# Editing a nanobody against a DUF4242 domain-containing protein

The target was a DUF4242 domain-containing protein from Pseudomonadota.

Target sequence: MPTLYYVQGFRAKGRKLEPDVPQAKKTAEAAIAAAERIALTRAGVWAYSADVDVEADTYDEPKVLFSAGTLPEGLLG

Starting nanobody, numbered sequentially along the chain: QLQLVESGGGLVQAGGSMRLSCAASRNIVYFEMGWHRQAPGKQRELVAKIDFSATDYADSVKGRFTISRDNTKNTVYLQMNSLKVEDTAVYYCAAEFIPVGLQYWGQGTQVTVSS

Predicted starting complex, target first:
């Protein structure tokens, strides 16, 4: 429950990057595999894990599982 | 948990400009950030939001207000130009972690536009 996996691509629009809606994945491996496919058709992509406890209103910084291409500044650190 | 603190509000004459700031206690790069406002006797309404570099605005403020973010300072801004009396409200900063809908809100800052 506390660890969630996501993949998100970014589309180039002029000088800016527009985010896709993040897609949930059941495992880190599924998120990475999806990110590799998305990289073929997007300016950038990242797959990450997020530890979120909605009941406690807490979260940890997302952990990067995979990234490729051009990403928003500050995303990877 | 994420704390948000708004500043920059105050009294301004119609036609004037004002910039609001929202300082976040932690990294906000992966949050959708937004400004909402609530005028006396009205419901809170969305003013502007920013998700990475993608922005969206309420029709009533398009062309006059600009939302921006500086992730290195964990800060979001609302530049308000050509202010009208109708812009008088308490302005709230909000953050949402979109994948799960986790939301945080500031305490608000008053903006008063006088004619």
């Amino acid at each position: 429950m506390p660890t969630l996996y996501y993949v998100q691509g970014f589309r180039a629009k002029g000088r800016k990057l527009e985010p896709d809606v993040p897609q949930a994945k059941k495992t880190a491996e599924a998120a990475i595999a999806a990110a590799e496919r998305i990289a073929l058709t997007r300016a950038g992509v990242w797959a990450y894990s997020a530890d979120v406890d909605v009941e406690a209103d807490t979260y940890d910084e997302p952990k990067v599982l995979f990234s490729a291409g051009t990403l928003p500044e500050g995303l990877l650190g | 948990q994420l704390q948000l603190v708004e500043s920059g509000g105050g009294l301004v004459q119609a036609g004037g400009s004002m910039r609001l700031s929202c300082a976040a206690s932690r990294n906000i790069v992966y949050f959708e950030m937004g400004w909402h406002r609530q005028a006396p006797g009205k419901q809170r309404e969305l003013v502007a939001k920013i998700d990475f570099s993608a922005t969206d605005y309420a029709d009533s403020v398009k062309g006059r207000f600009t939302i921006s973010r500086d992730n290195t300072k964990n800060t979001v801004y609302l530049q308000m130009n050509s202010l009208k009396v109708e812009d008088t409200a308490v302005y709230y900063c909000a953050a949402e972690f979109i994948p799960v809908g986790l939301q945080y809100w500031g305490q608000g800052t008053q903006v008063t536009v006088s004619s």

All structures and binding effects described here were computed, not measured.

## Trial 1: p.Phe52Val

Phe52, in the nanobody's CDR2 loop, nestled against the target's Phe10, Pro19, Pro72 and Leu75. With valine in its place, predicted binding was reduced, and the starting design remained the reference. The edited nanobody could not be placed reliably, so its contacts are uncertain. Valine was probably too short to span a hydrophobic patch that suited a broad ring.

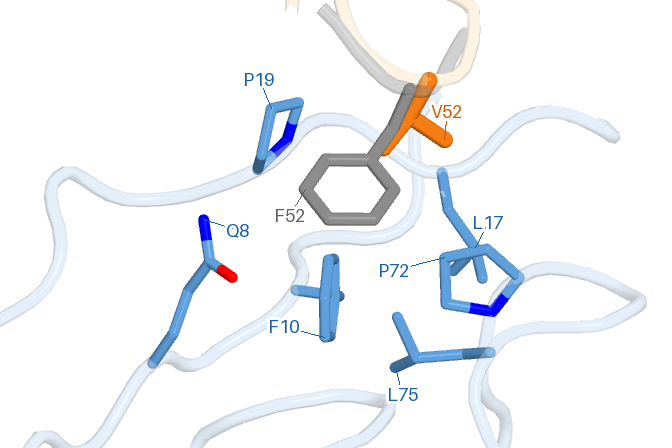
The p.Phe52Val edit, with the old side chain in gray, the new one in orange, and target residues including Phe10, Pro19, Pro72 and Leu75 in blue. In every panel, a dashed line is a polar contact in that particular model; the text follows the consensus of the predictions, so the two can differ.

## Trial 2: p.Phe31Met

In CDR1, Phe31 rested against the target's Tyr59. Changing it to methionine improved predicted binding, and this design became the reference. Met31 only grazed Tyr59, and the binder's Phe97 lost contact with target Val52, so the contacts do not explain the gain. A flexible chain may have been easier to accommodate here than a rigid ring.

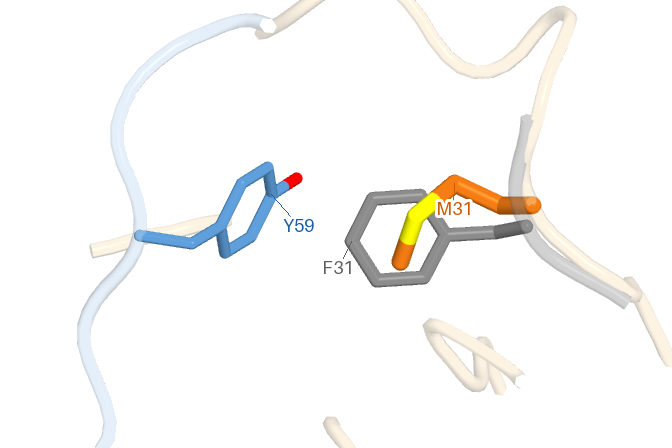
The p.Phe31Met edit beside target Tyr59.

## Trial 3: p.Ile98Pro

Ile98, in CDR3, made only glancing contact with the target's Pro22. Proline here was computed to be unfavorable and was not kept. The new residue had no lasting contact with the target. With so little contact to lose, the likelier cost was proline's constrained backbone, which may have distorted the loop.

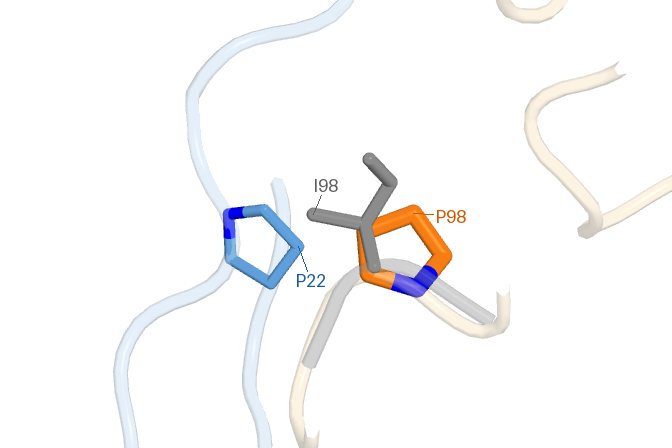
The p.Ile98Pro edit beside target Pro22.

## Trial 4: p.Ile98Val

The same Ile98, lightly touching target Pro22, was next shortened to valine. Predicted binding was essentially unchanged, and the reference kept isoleucine. Val98 brushed Pro22 just as before. Both residues branch close to the backbone, so valine plausibly preserved a loop shape that proline could not.

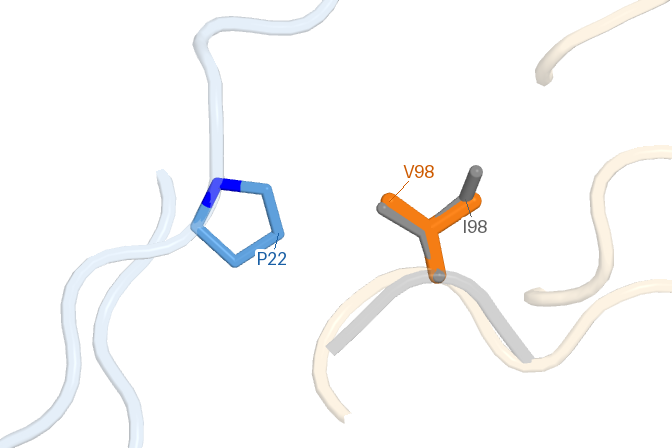
The p.Ile98Val edit with target Pro22.

## Trial 5: p.Phe97Ile

Phe97 of CDR3 lay against the target's Ala50. Substituting isoleucine greatly reduced predicted binding, so phenylalanine stayed. Ile97 leaned on target Tyr59 instead, while the binder's Tyr30 lost both its hydrogen bond and its packing with target Glu61. Hydrophobicity alone was apparently not enough, and reaching a residue as small as alanine may have required the longer, flat ring.

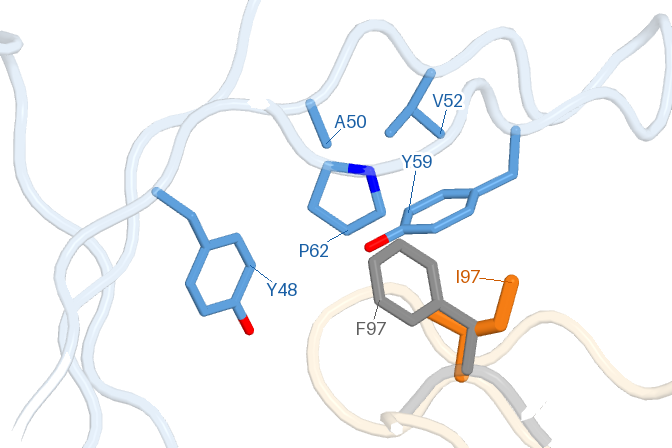
The p.Phe97Ile edit among target Tyr48, Ala50, Val52, Tyr59 and Pro62.

## Trial 6: p.Val100Trp

Further along CDR3, Val100 touched the target's Val52. Tryptophan at this position was computed to be strongly unfavorable and was dropped. Trp100 reached target Leu4, Tyr6 and Ala50 as well as Val52, so lost contacts cannot account for the result. Its bulk may have strained the loop or crowded the target's strands.

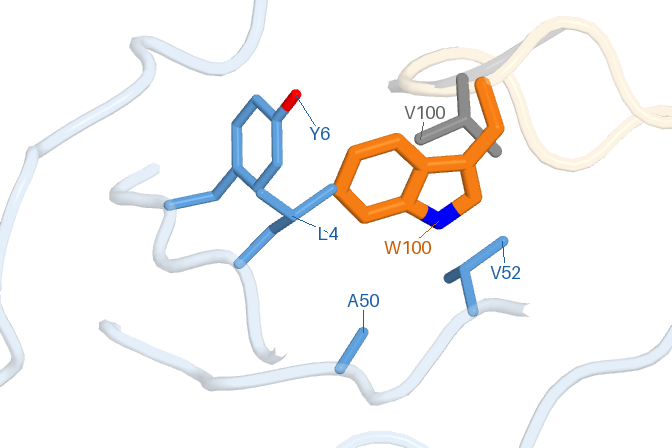
The p.Val100Trp edit with target Leu4, Tyr6, Ala50 and Val52.

## Trial 7: p.Tyr30Met

Tyr30 of CDR1 sat among the target's Trp46, Tyr59, Glu61 and Pro62, and formed a hydrogen bond with Glu61. Predicted binding was sharply reduced with methionine, and the reference stood.

Met30 kept Trp46 and Pro62 and picked up target Tyr48, but let go of Tyr59 and Glu61. The binder's Val29, Phe97 and Leu102 also parted from target Gly74, Ala50 and Tyr59, respectively. This suggests that the tyrosine helped seat both CDR1 and CDR3.

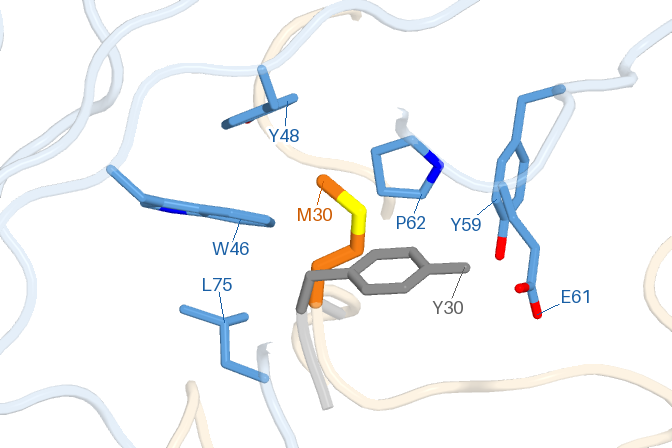
The p.Tyr30Met edit among target Trp46, Tyr48, Tyr59, Glu61 and Pro62.

## Trial 8: p.Arg26Leu

Arg26, also in CDR1, lay along the target's Tyr59, hydrogen-bonded to its backbone and formed a salt bridge with target Glu61. The change to leucine was computed to be highly unfavorable and was discarded. Leu26 made no consistent contact with the target, although the binder's Tyr104 settled against target Asp57. Leucine lacks arginine's reach, charge and side-chain hydrogen-bond donors, any of which may have mattered.

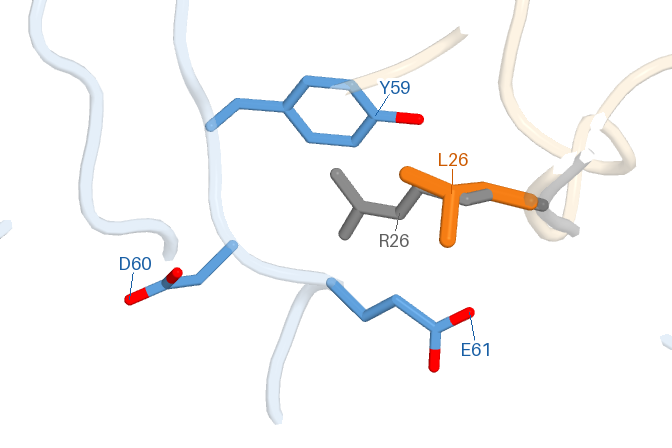
The p.Arg26Leu edit near target Tyr59, Asp60 and Glu61.

## Trial 9: p.Ser53Glu

Ser53 of CDR2 touched the target's Lys16 and hydrogen-bonded to the backbone of target Leu17. Predicted binding improved with glutamate, and the edit joined Met31 in the new reference.

Glu53 kept the bond to Leu17 but no longer rested on Lys16. Elsewhere, the binder's Asn27 gained a hydrogen bond to target Glu61. Attraction to the target's nearby Arg15 and Lys16 is conceivable, but no salt bridge appeared, and the local contacts leave the gain unexplained.

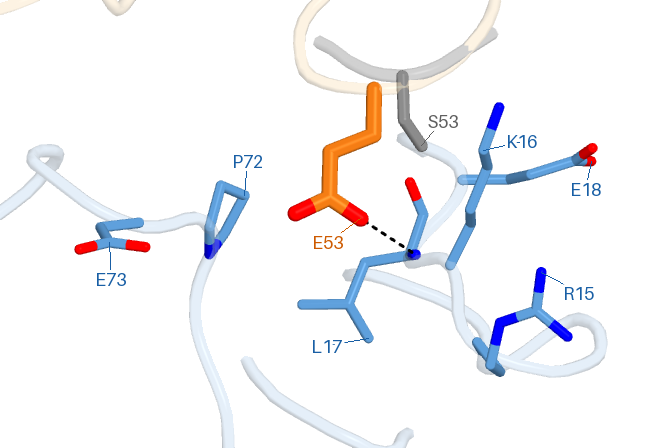
The p.Ser53Glu edit near target Arg15, Lys16, Leu17 and Glu18.

## Trial 10: p.Phe97His

In the updated reference, the binder's Phe97 contacted target Ala50 and Pro62. Histidine reduced predicted binding by a wide margin and was not retained.

His97 instead met target Tyr6 and hydrogen-bonded to target Tyr48. The binder's Tyr30 and Phe52 gained contacts with target Tyr48 and Gln8, respectively. However, its Gln1 and Arg26 both lost their bonds to the backbone of target Tyr59, and Gln1 left target Thr58. The smaller, polar ring seems to have found different partners at the expense of the wider fit.

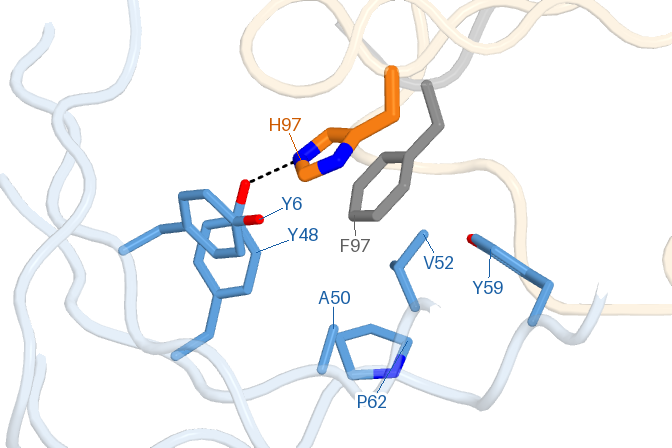
The p.Phe97His edit among target Tyr6, Tyr48, Ala50 and Pro62.

## Trial 11: p.Met31Leu

The binder's Met31 by now sat against target Tyr59. Exchanging it for leucine left predicted binding about the same, and methionine stayed. Leu31 only skimmed Tyr59, and the binder's Leu102 lost its contact with that residue. The position appeared to accept either aliphatic chain, with little depending on how closely it approached the target.

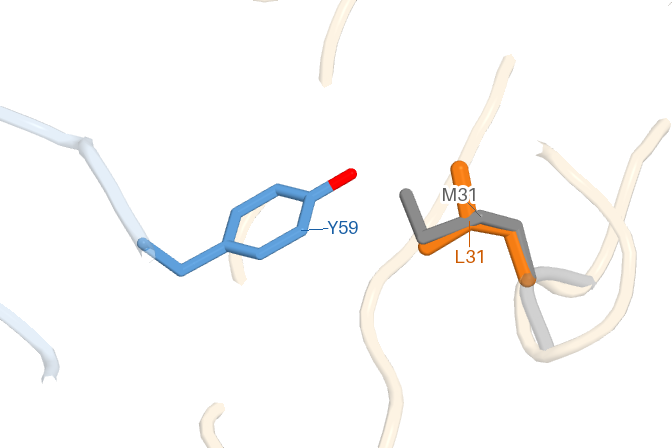
The p.Met31Leu edit beside target Tyr59.

## Trial 12: p.Val100Leu

The binder's Val100, in contact with target Val52, was lengthened to leucine. The edit was computed to be unfavorable, and the reference kept valine. Leu100 still touched Val52, while target Tyr59 gained contact with the binder's Phe97 and lost its packing with Arg26. Together with the larger penalty for tryptophan, this suggests that room at position 100 was limited.

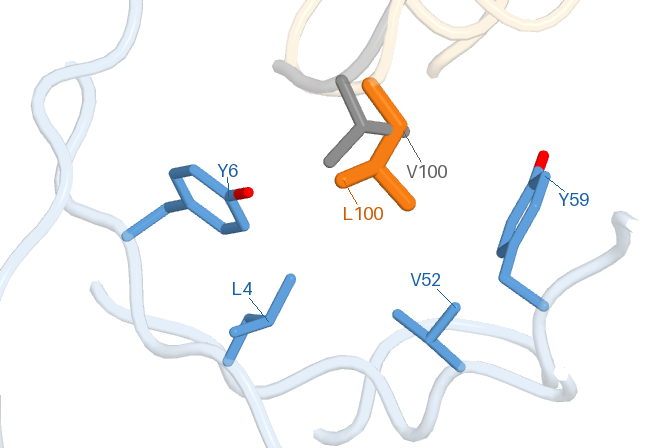
The p.Val100Leu edit with target Leu4, Tyr6, Val52 and Tyr59.

## Trial 13: p.Glu53Gly

The binder's Glu53 hydrogen-bonded to the backbone of target Leu17. Removing its side chain made no appreciable difference to predicted binding, and glutamate was retained. Gly53 bonded to Leu17 backbone to backbone, and the binder's Ile98 came to rest on target Pro22. Since glycine did about as well, negative charge is unlikely to have been the whole reason for glutamate's advantage over serine.

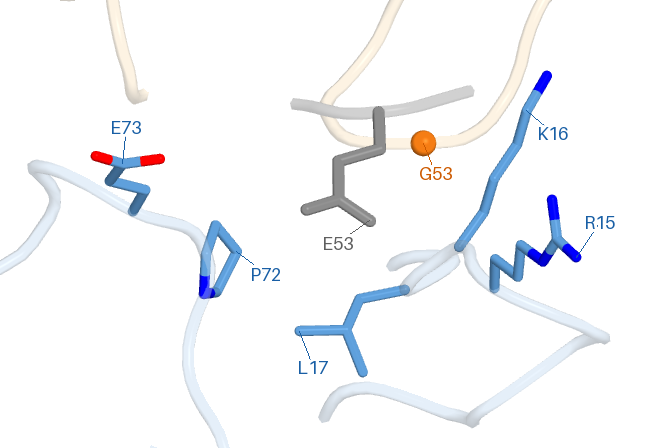
The p.Glu53Gly edit near target Arg15, Lys16 and Leu17.

## Trial 14: p.Val29Tyr

Val29 of CDR1 lay against Gly74 and Leu75, near the target's C-terminus. With tyrosine there, predicted binding was much reduced, and the edit was set aside. Tyr29 kept both contacts, reached target Glu73 and hydrogen-bonded to its backbone, while the binder's Leu102 lost target Tyr59. The local contacts do not explain the penalty, though making room for the ring may have shifted the nanobody.

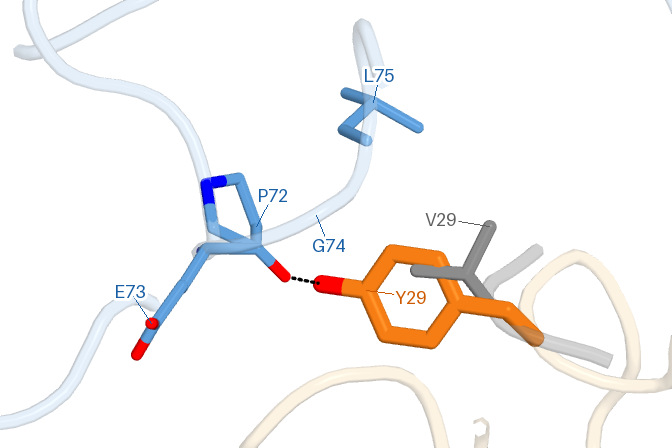
The p.Val29Tyr edit with target Pro72, Glu73, Gly74 and Leu75.

## Trial 15: p.Gln103Val

Gln103 of CDR3 had no persistent contact with the target. Valine was computed to be roughly neutral, so the reference kept glutamine. Val103 did not engage the target either, which probably explains why trading a polar side chain for a hydrophobic one mattered so little.

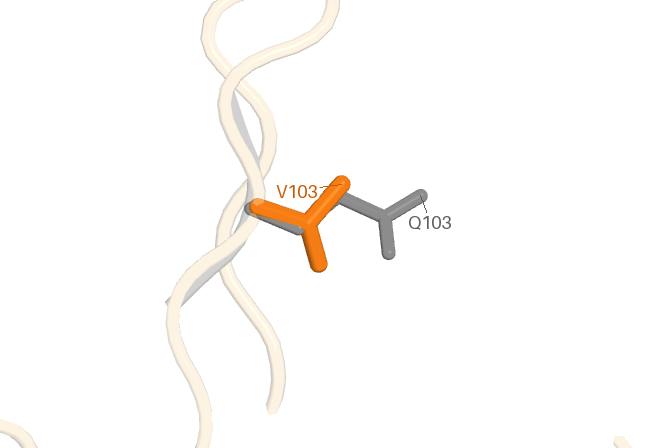
The p.Gln103Val edit, with no target residue near enough to be drawn.

## Trial 16: p.Arg26Phe

In this reference, the binder's Arg26 still lay along target Tyr59 and bonded to its backbone, though without the salt bridge to Glu61. Phenylalanine greatly reduced predicted binding and was not carried forward.

Phe26 found no stable partner on the target. The binder's Gln1 lost its hold on target Thr58 and Tyr59, and its Leu102 parted from target Asp57. With leucine and phenylalanine both costly, the position most likely needed a long side chain able to donate a hydrogen bond.

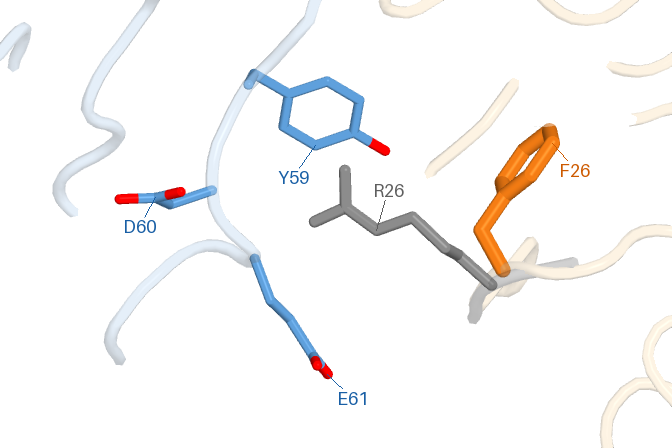
The p.Arg26Phe edit near target Tyr59, Asp60 and Glu61.

## Trial 17: p.Tyr104Phe

Tyr104, at the end of CDR3, touched target Tyr59 and hydrogen-bonded to the backbone of target Asp57. Without its hydroxyl group, predicted binding was effectively unchanged, and tyrosine stayed in the reference. Phe104 rested on both Asp57 and Tyr59, while the binder's Phe97 and Val100 gained target Val52 and Val54, respectively. Perhaps the hydrogen bond was worth little, or the added packing made up for it.

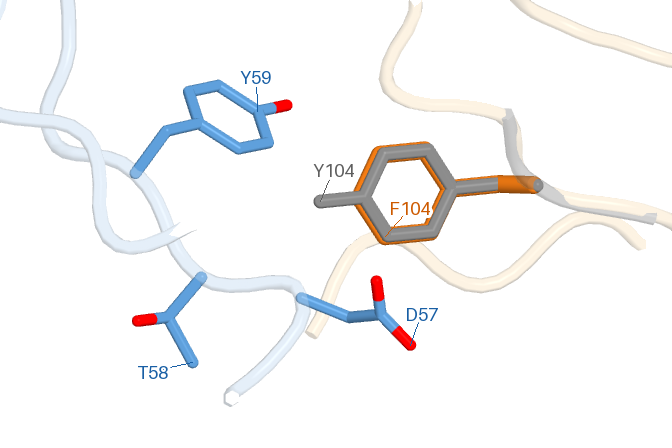
The p.Tyr104Phe edit beside target Asp57, Thr58 and Tyr59.

## Trial 18: p.Leu102Asn

Leu102 of CDR3 pressed against the target's Asp57 and Tyr59. Asparagine was computed to be unfavorable, so leucine remained. Asn102 only brushed target Asp57, Thr58 and Tyr59. The binder's Phe97 gained contact with Tyr59, but its Gln1 lost the bond to that residue's backbone. A polar amide probably covered the tyrosine less well than leucine and cost more to pull out of water.

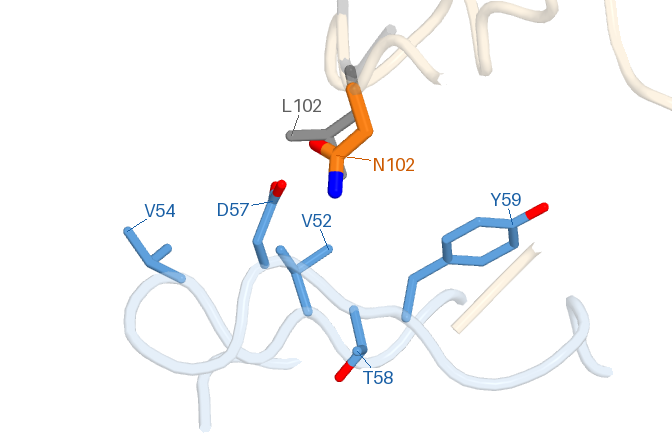
The p.Leu102Asn edit with target Val52, Val54, Asp57, Thr58 and Tyr59.

## Trial 19: p.Tyr30Ala

The binder's Tyr30 still contacted target Trp46, Tyr59, Glu61 and Pro62, now without a hydrogen bond. Cutting it back to alanine strongly reduced predicted binding, and the reference held.

Ala30 touched only Trp46. The binder's Gln1 and Asn27 lost their hydrogen bonds to the target, and its Arg26 no longer lay along Tyr59. New contacts from binder Phe52 to target Gln8 and Trp46, and from binder Phe97 to target Tyr6, did not compensate. As with methionine, losing the ring seems to have unsettled the interface well beyond this position.

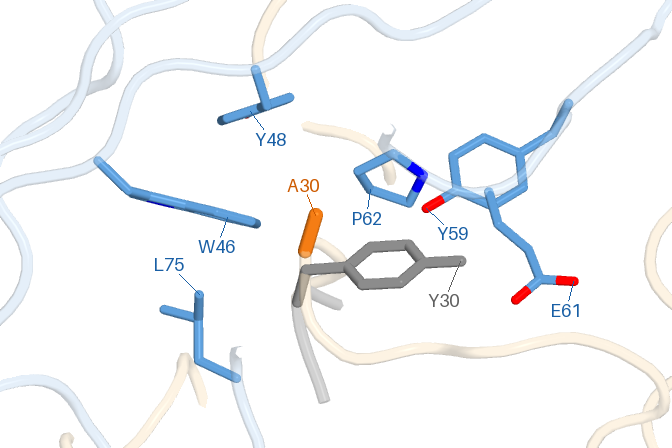
The p.Tyr30Ala edit among target Trp46, Tyr59, Glu61 and Pro62.

## The resulting design: p.Phe31Met/p.Ser53Glu

The best design overall carried p.Phe31Met/p.Ser53Glu. Its predicted binding was greatly improved over that of the starting nanobody, and its interface was modelled with confidence.

Final sequence: QLQLVESGGGLVQAGGSMRLSCAASRNIVYMEMGWHRQAPGKQRELVAKIDFEATDYADSVKGRFTISRDNTKNTVYLQMNSLKVEDTAVYYCAAEFIPVGLQYWGQGTQVTVSS

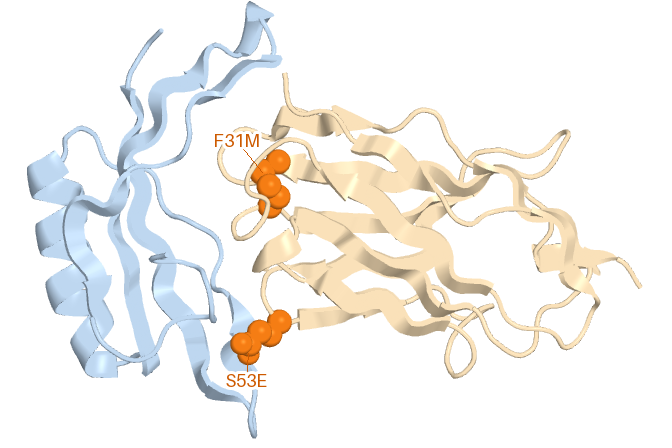
The whole final complex, with the target in pale blue, the binder in pale orange and the side chains changed by p.Phe31Met/p.Ser53Glu as orange spheres.

## What this target wants from a binder

The predictions favored aromatic rings at three binder positions: Tyr30 against the target's Trp46, Tyr59, Glu61 and Pro62; Phe52 on its hydrophobic patch of Phe10, Pro19, Pro72 and Leu75; and Phe97 over its Ala50 and Pro62. Every smaller replacement tried at these positions reduced predicted binding.

Around the target's Tyr59, they favored a mix of hydrogen bonding and nonpolar cover from the binder: a long donor in Arg26, a hydrophobic chain in Leu102, and either tyrosine or phenylalanine at 104. Methionine was preferred to phenylalanine at binder position 31, and leucine did about as well as methionine. At 53, glutamate was preferred to serine and matched by glycine, so no particular charge seemed necessary. Valine was tolerated at 98 and 103.

The predictions argued against hydrophobic replacements for Arg26, proline at 98, a polar amide at 102 and added bulk at the binder's Val29 or Val100. At those last two positions, small hydrophobic side chains were computed to bind better even when larger ones touched more of the target.